# Reshaping a minibinder against a ferredoxin family protein

A phenylalanine stood at the centre of the binding site on this target, a ferredoxin family protein, with side chains from two helices of an 83-residue minibinder gathered around it. No experiment lies behind the structures or outcomes described here; all are computed predictions.

Target sequence: MSEEKLYAGIPRREIPWYPRINYELCIGCGQCYNFCPHGVYEWDEEKDRPVVVNPYECVIGCVACGKICDQDAISFPKKEEINDLIKRLREKYAHEKGGSGPGG

Starting binder: SPEDKELVLKIARDILEKYRDRFKKVLKMMSPETRIEKMADIILEMVAGELFEMGKPHLIEEYREETKELIKEGLEKIAEEIQ

Predicted starting complex, target first:
């Protein structure tokens, strides 16, 4: 069964908003993993560190886990770039849904 | 606008209610001296994410201080339950 998560009519996977971890800075404190309620993270028991396993469960526009990280190990894309992308994608999917012919 | 303010505050209240037990767990991991202020800033980012999803990302800055005070009140009540 195919389940496609949508964001305002856009396939969620086309919007690259999710945390990126710099493992050179991460100390494995677990705060991000314990804080995020959306299942974005799992814990790597062998390396004692968080792993982003469900990136598309991240709430677009949310940077809470970046703020909780005292090591500044977690980054996100710029909101302006994501907003511009979403505007283009909304037009793409609105046009594909209703657009055909030259018409008027 | 009054409607925009109520929207932002309602989102904050809803987040506090929905994730109350998780916030309590995380507060236990934080320093008692700074946890309310720090956690309020973190929860504001959850509110900002909801507003972004609604196409209203600018509202978080307009109502940041009022929203932060509401969040801090909720967190203080949650923290009172920590032994």
């Amino acid at each position: 069964m195919s389940e496609e998560k949508l964001y305002a009519g856009i396939p969620r996977r086309e919007i690259p908003w999710y945390p990126r971890i710099n493992y050179e800075l991460c100390i494995g404190c677990g705060q991000c993993y314990n804080f995020c309620p959306h299942g974005v993270y799992e814990w790597d028991e062998e390396k004692d560190r968080p792993v982003v396993v469900n990136p598309y469960e991240c709430v677009i526009g949310c940077v809470a886990c970046g703020k909780i990280c005292d090591q500044d190990a977690i980054s996100f894309p710029k909101k302006e770039e994501i907003n511009d992308l979403i505007k283009r994608l909304r037009e793409k999917y609105a046009h594909e849904k209703g657009g055909s012919g030259p018409g008027g | 606008s009054p409607e925009d303010k109520e929207l932002v505050l309602k989102i904050a209240r809803d987040i506090l209610e929905k994730y109350r037990d998780r916030f309590k767990k995380v507060l236990k991991m934080m320093s008692p001296e700074t946890r309310i202020e720090k956690m309020a800033d973190i929860i504001l980012e959850m509110v900002a994410g909801e507003l972004f999803e609604m196409g209203k990302p600018h509202l978080i800055e307009e109502y940041r201080e009022e929203t932060k005070e509401l969040i801090k009140e909720g967190l203080e009540k949650i923290a009172e339950e920590i032994q």

That phenylalanine, the target's F35, was met by R22, F23 and V26 from the binder's helix 1 and by M39, I42 and M46 from helix 2. Beside it lay the target's N34 and P37, while helix 2 also ran past the target's V63, A64, K67 and I68. Each trial made substitutions in the best design so far and was compared with it.

## Trial 1: M46Q

The binder's M46, in helix 2, rested against the target's F35 and P37. With glutamine there, the design ranked worse. Q46 reached only F35, and the binder's R22 lost its own contact with that ring. A polar amide probably suited these nonpolar surfaces less well than methionine did.

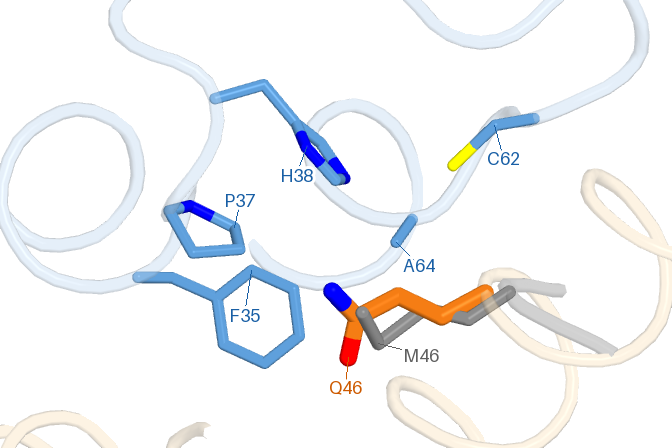
M46Q near the target's F35, P37 and A64, with the old side chain in gray, the new one in orange and target residues in blue. The close-ups each come from a single predicted structure, whose polar contacts are dashed; only those that persist from model to model count as bonds in the text.

## Trial 2: E50D/F52S

Both positions lay in helix 2. E50 had no lasting contact with the target, whereas F52 lay against its I60, G61, K79 and N83. Computed binding went down. D50 grazed the target's V59, and S52 only brushed its Y7 and I60. Losing the broad aromatic surface was the likelier cause, although the substitutions were not separated here.

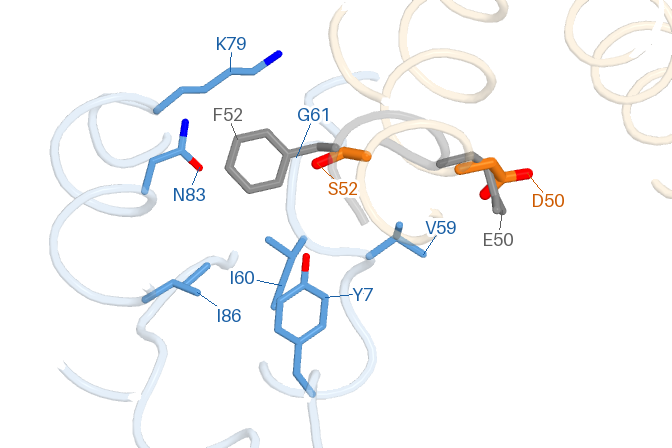
E50D/F52S with the target's Y7, V59, I60, G61, K79 and N83.

## Trial 3: M39F/M46I

These helix 2 methionines both touched the target's F35, and M46 also met its P37. The pair of substitutions ranked far worse. F39 added the target's I68, but I46 missed P37, and the binder's K38, E45 and F52 lost contact with the target's I68, A64 and G61, respectively. Stiffer side chains may have shifted the helix, with either substitution responsible.

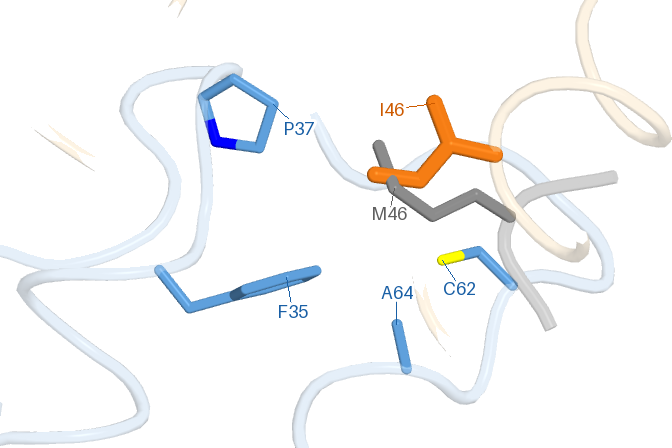
M46I beside the target's F35, P37, C62 and A64.

## Trial 4: S31P

The binder's S31 sat in the loop between helices 1 and 2, with no regular target contact. Proline ranked better, and S31P was carried forward. P31 did not engage the target either, so contacts offered no explanation. Proline restricts the backbone and may have steadied the connection between the helices.

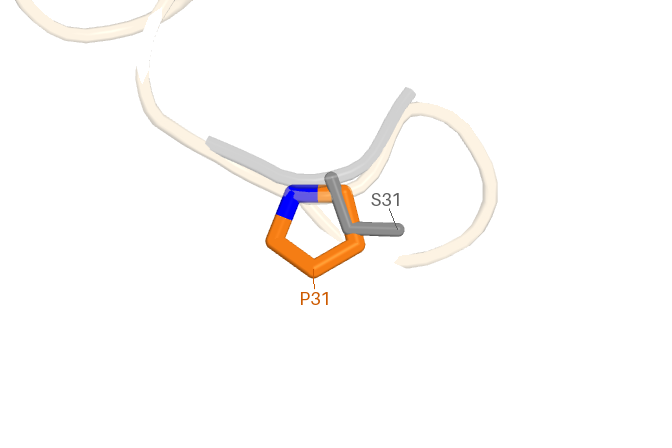
S31P, with no target residue close enough to be drawn.

## Trial 5: R22Y/G49K

R22, in helix 1, hydrogen-bonded to the backbone of the target's N34 and leaned on its F35, C36 and P37. G49, in helix 2, lightly touched the target's loop from V59 to C62. The result ranked far worse, and the complex could not be modelled with confidence. Tyrosine may have failed to replace arginine's bonding, or lysine may have crowded a space that suited glycine.

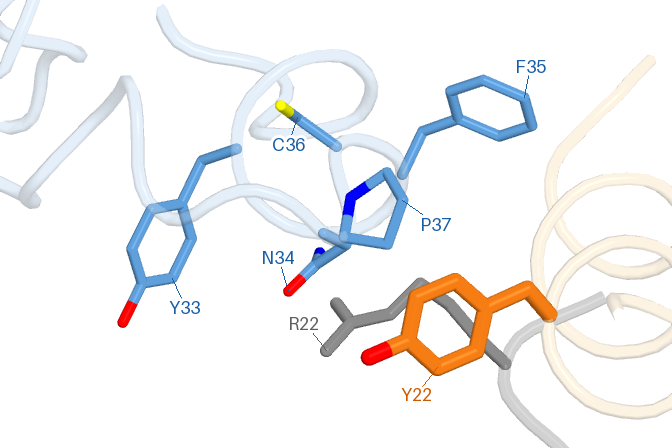
R22Y with the target's Y33, N34, F35, C36 and P37.

## Trial 6: E45Q

E45, in helix 2, lay along the target's V63, A64 and K67 and formed salt bridges with its K67 and K79. Predicted binding fell with glutamine. Q45 kept the packing but lost both bridges. Since the side chains are nearly the same shape, the negative charge probably mattered beside these lysines.

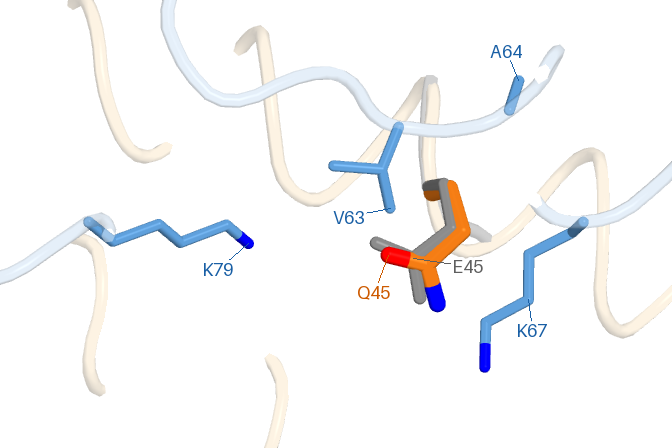
E45Q among the target's V63, A64, K67 and K79.

## Trial 7: R22K

This substitution exchanged one positive side chain for another where the binder's R22 bonded to the target's N34 backbone and touched its F35, C36 and P37. Lysine ranked worse. K22 kept the hydrogen bond and the contacts with F35 and P37, but no longer met C36. Arginine's flat, broad guanidinium group seemed to offer a fit that charge alone could not.

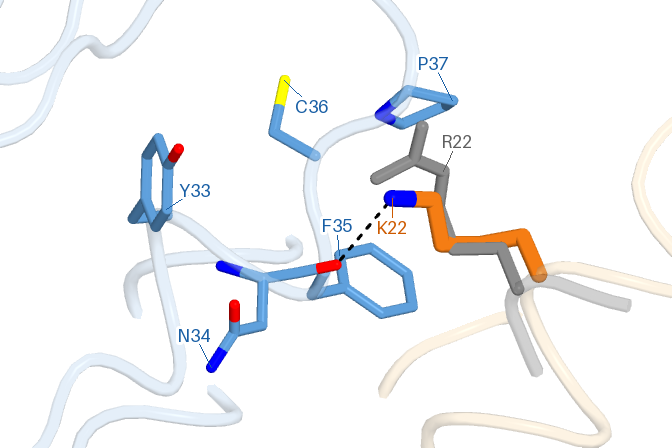
R22K next to the target's N34, F35, C36 and P37.

## Trial 8: M29V/E45L

M29, in helix 1, skimmed the target's Q31 and N34, while E45 packed along its V63, A64 and K67 and paired with its K67 and K79. Computed binding dropped sharply. V29 settled against Q31, but L45 made no salt bridges and only grazed V63 and K67. The binder's R22 also lost its bond to N34, and M46 its contact with P37. The missing charge plausibly contributed, as with E45Q, though M29V could have added to the loss.

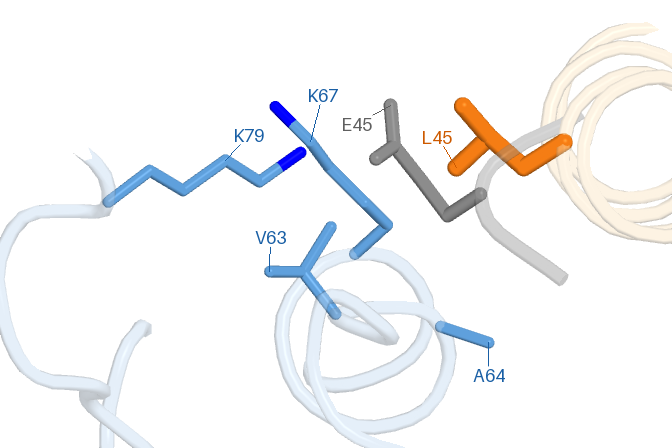
E45L with the target's V63, A64, K67 and K79.

## Trial 9: F23M/E50R

F23, in helix 1, lay against the target's F35, and E50 had no persistent partner on the target. Together, the substitutions ranked far worse. M23 lost touch with the target, R50 only brushed its V59, and the salt bridge from the binder's E45 to the target's K67 disappeared. The lost ring pairing was a plausible cause, but this trial could not exclude the charge reversal.

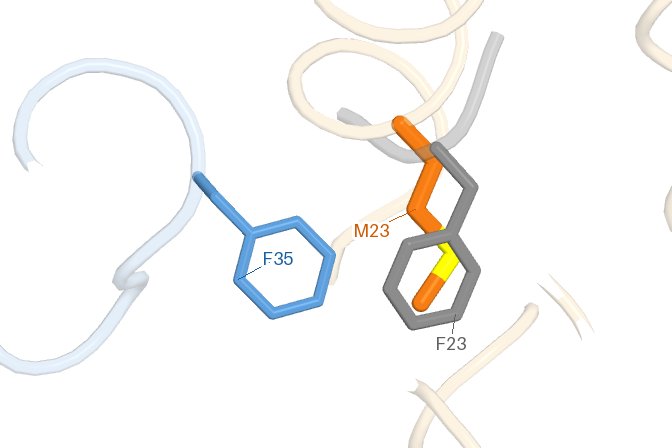
F23M beside the target's F35.

## Trial 10: A48L/F52W

In helix 2, A48 just reached the target's K79, and F52 covered its I60, G61 and N83. Enlarging both lowered computed binding. L48 still only grazed K79, while W52 retained G61 alone. The extra bulk added no packing at either position, suggesting that it fitted this patch poorly.

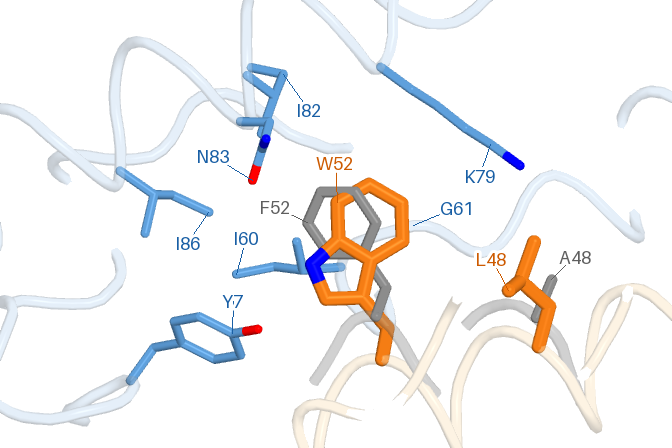
A48L/F52W near the target's I60, G61, K79 and N83.

## Trial 11: E3Y/E50D

Neither E3, early in helix 1, nor E50, in helix 2, held a contact with the target. This combination ranked better and became the best design so far. Y3 stayed clear of the target, D50 grazed its V59, and the binder's R64 came near the like-charged target K67. These contacts did not explain the gain, and neither substitution could be credited alone. E50D had also been part of trial 2, which strengthened the suspicion against F52S there.

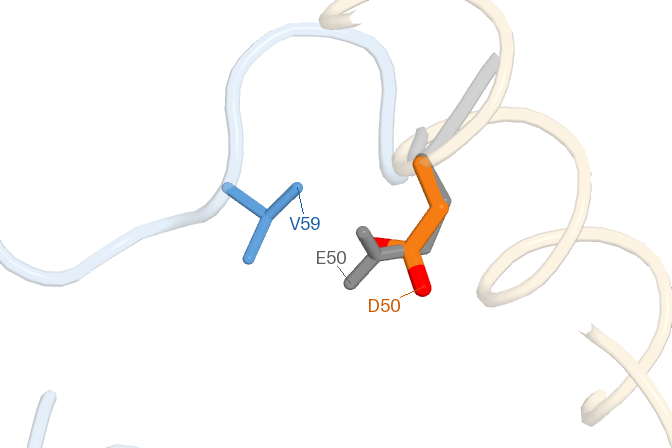
E50D beside the target's V59.

## Trial 12: K25R/M46L

K25, in helix 1, hydrogen-bonded to the target's N34, and M46 rested on its F35 and P37. These two conservative substitutions ranked far worse. R25 only brushed N34. L46 kept both of methionine's partners, yet the binder's F52 came away from the target's I60, G61 and N83. The lost hydrogen bond or a shift of helix 2 around the branched leucine could each have been responsible.

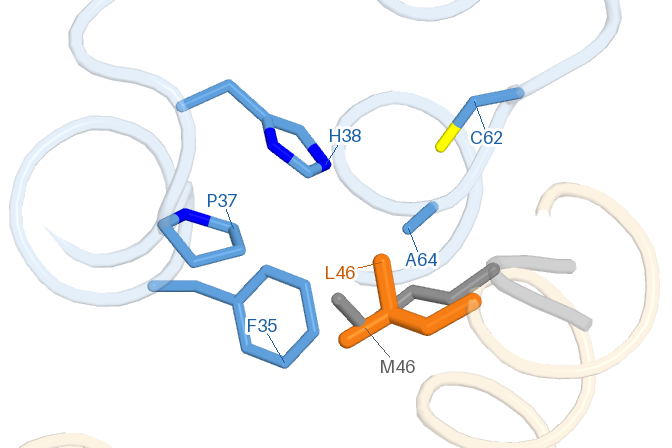
M46L with the target's F35, P37, H38 and A64.

## Trial 13: Y19F

The binder's Y19, in helix 1, lay against the target's P37. Removing its hydroxyl left the ranking about the same, and tyrosine was retained. F19 kept P37 and added the target's H38, while a few contacts elsewhere along helix 1 were lost. The hydroxyl appeared dispensable.

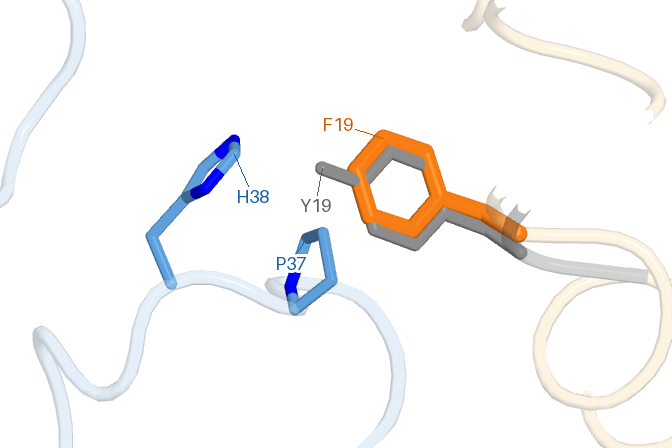
Y19F next to the target's P37 and H38.

## Trial 14: Y19L

Here an aliphatic side chain replaced the binder's Y19 ring over the target's P37. Computed binding went down. L19 still touched P37, so the difference probably lay in the quality of that contact. Flat aromatic faces stack well on proline, which would account for phenylalanine being tolerated where leucine fell short.

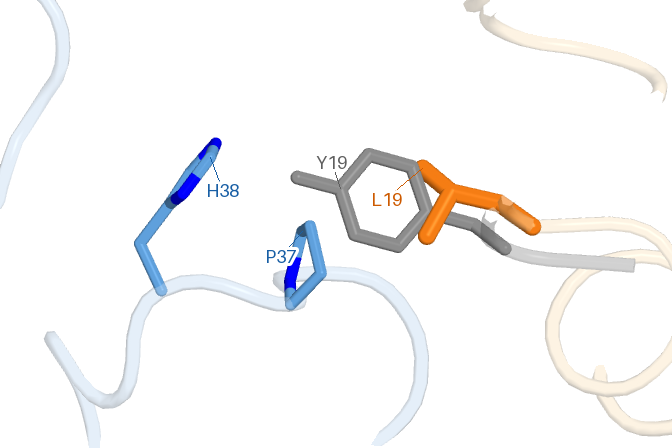
Y19L next to the target's P37 and H38.

## Trial 15: F23M

The binder's F23, which met the target's F35, was now changed on its own. The design ranked far worse. As in trial 9, M23 made no lasting target contact, and the binder's E45 lost its salt bridge to the target's K67. F23M was thus enough for a large predicted loss without E50R, probably because flexible methionine could not reproduce the ring-to-ring packing.

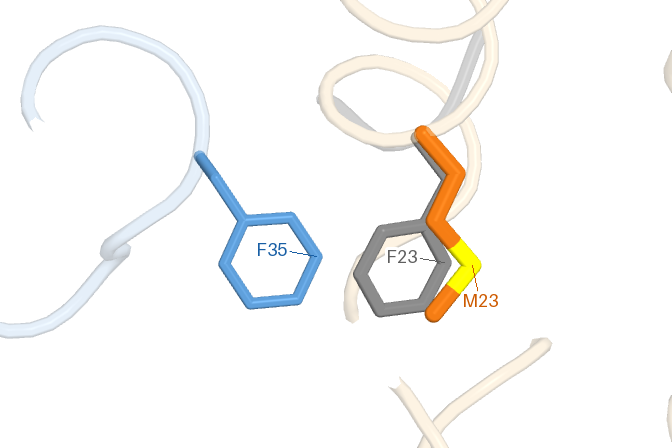
F23M with the target's F35.

## Trial 16: E17A/I42T

E17, in helix 1, had no steady partner on the target, whereas I42, in helix 2, touched its F35, A64, K67 and I68. Computed binding went up, and both substitutions were kept. T42 retained all those partners except K67, and the binder's I43 now reached F35. The binder's E45 lost its bridge to K67, but the like-charge approach of the binder's R64 to that lysine also ended. Smaller threonine may have let helix 2 settle closer, or alanine may have stabilized helix 1; the trial did not distinguish them.

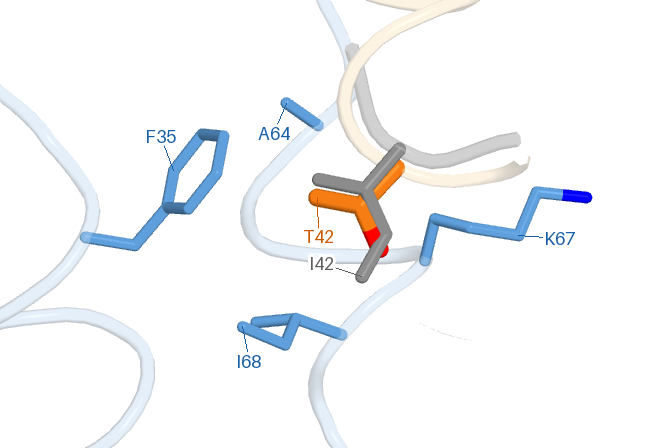
I42T among the target's F35, A64, K67 and I68.

## Trial 17: T42W/M46G

The binder's T42 nestled against the target's F35, A64 and I68, and M46, a helical turn away, covered its F35 and P37. This design ranked far worse, with no reliable placement on the target. Tryptophan may have overfilled the space, while glycine removed a packing side chain and could have weakened the helix.

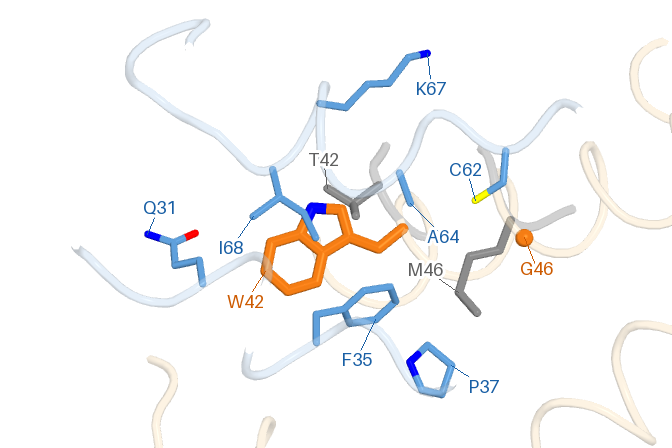
T42W/M46G near the target's F35, P37, A64, K67 and I68.

## The final design

The best design overall came from trial 16 and carried E3Y/E17A/S31P/I42T/E50D. It ranked far better than the start, and its interface was predicted with confidence.

Final binder: SPYDKELVLKIARDILAKYRDRFKKVLKMMPPETRIEKMADTILEMVAGDLFEMGKPHLIEEYREETKELIKEGLEKIAEEIQ

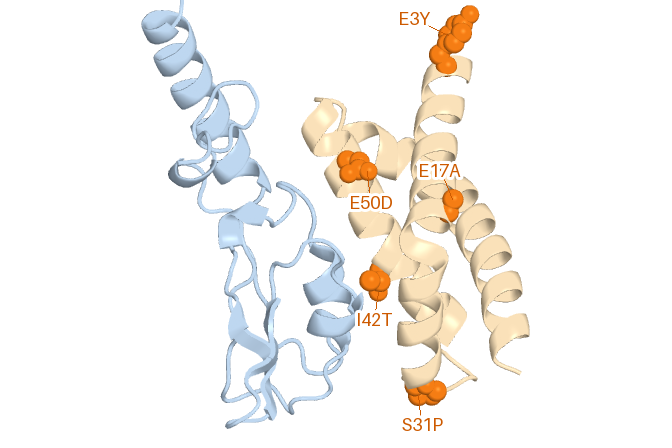
The final complex, with the target in pale blue, the binder in pale orange and the side chains that differ from the start as orange spheres.

## What this target wants from a binder

The predictions favored close packing around the target's F35 and P37. On the binder, that meant phenylalanine at 23, an aromatic ring at 19, and arginine at 22 bonding to the backbone of the target's N34 and C36. Methionine was preferred at 46, where every design with a replacement ranked lower, though only glutamine was tested alone. Compact threonine was accommodated at 42.

Farther along helix 2, the predictions favored glutamate at 45 near the target's lysines, although its salt bridge to K67 was not indispensable. Phenylalanine at 52 suited the target's I60, G61, K79 and N83. Away from the interface, proline at binder position 31 improved the ranking.

The changes to avoid, on these predictions, were removing the ring at binder position 19 or 23, swapping R22 for lysine, neutralizing E45 and putting a polar amide at 46. Designs that added bulk at 39, 42, 48, 49 or 52, or shrank 52, also ranked lower, though always with a second substitution present.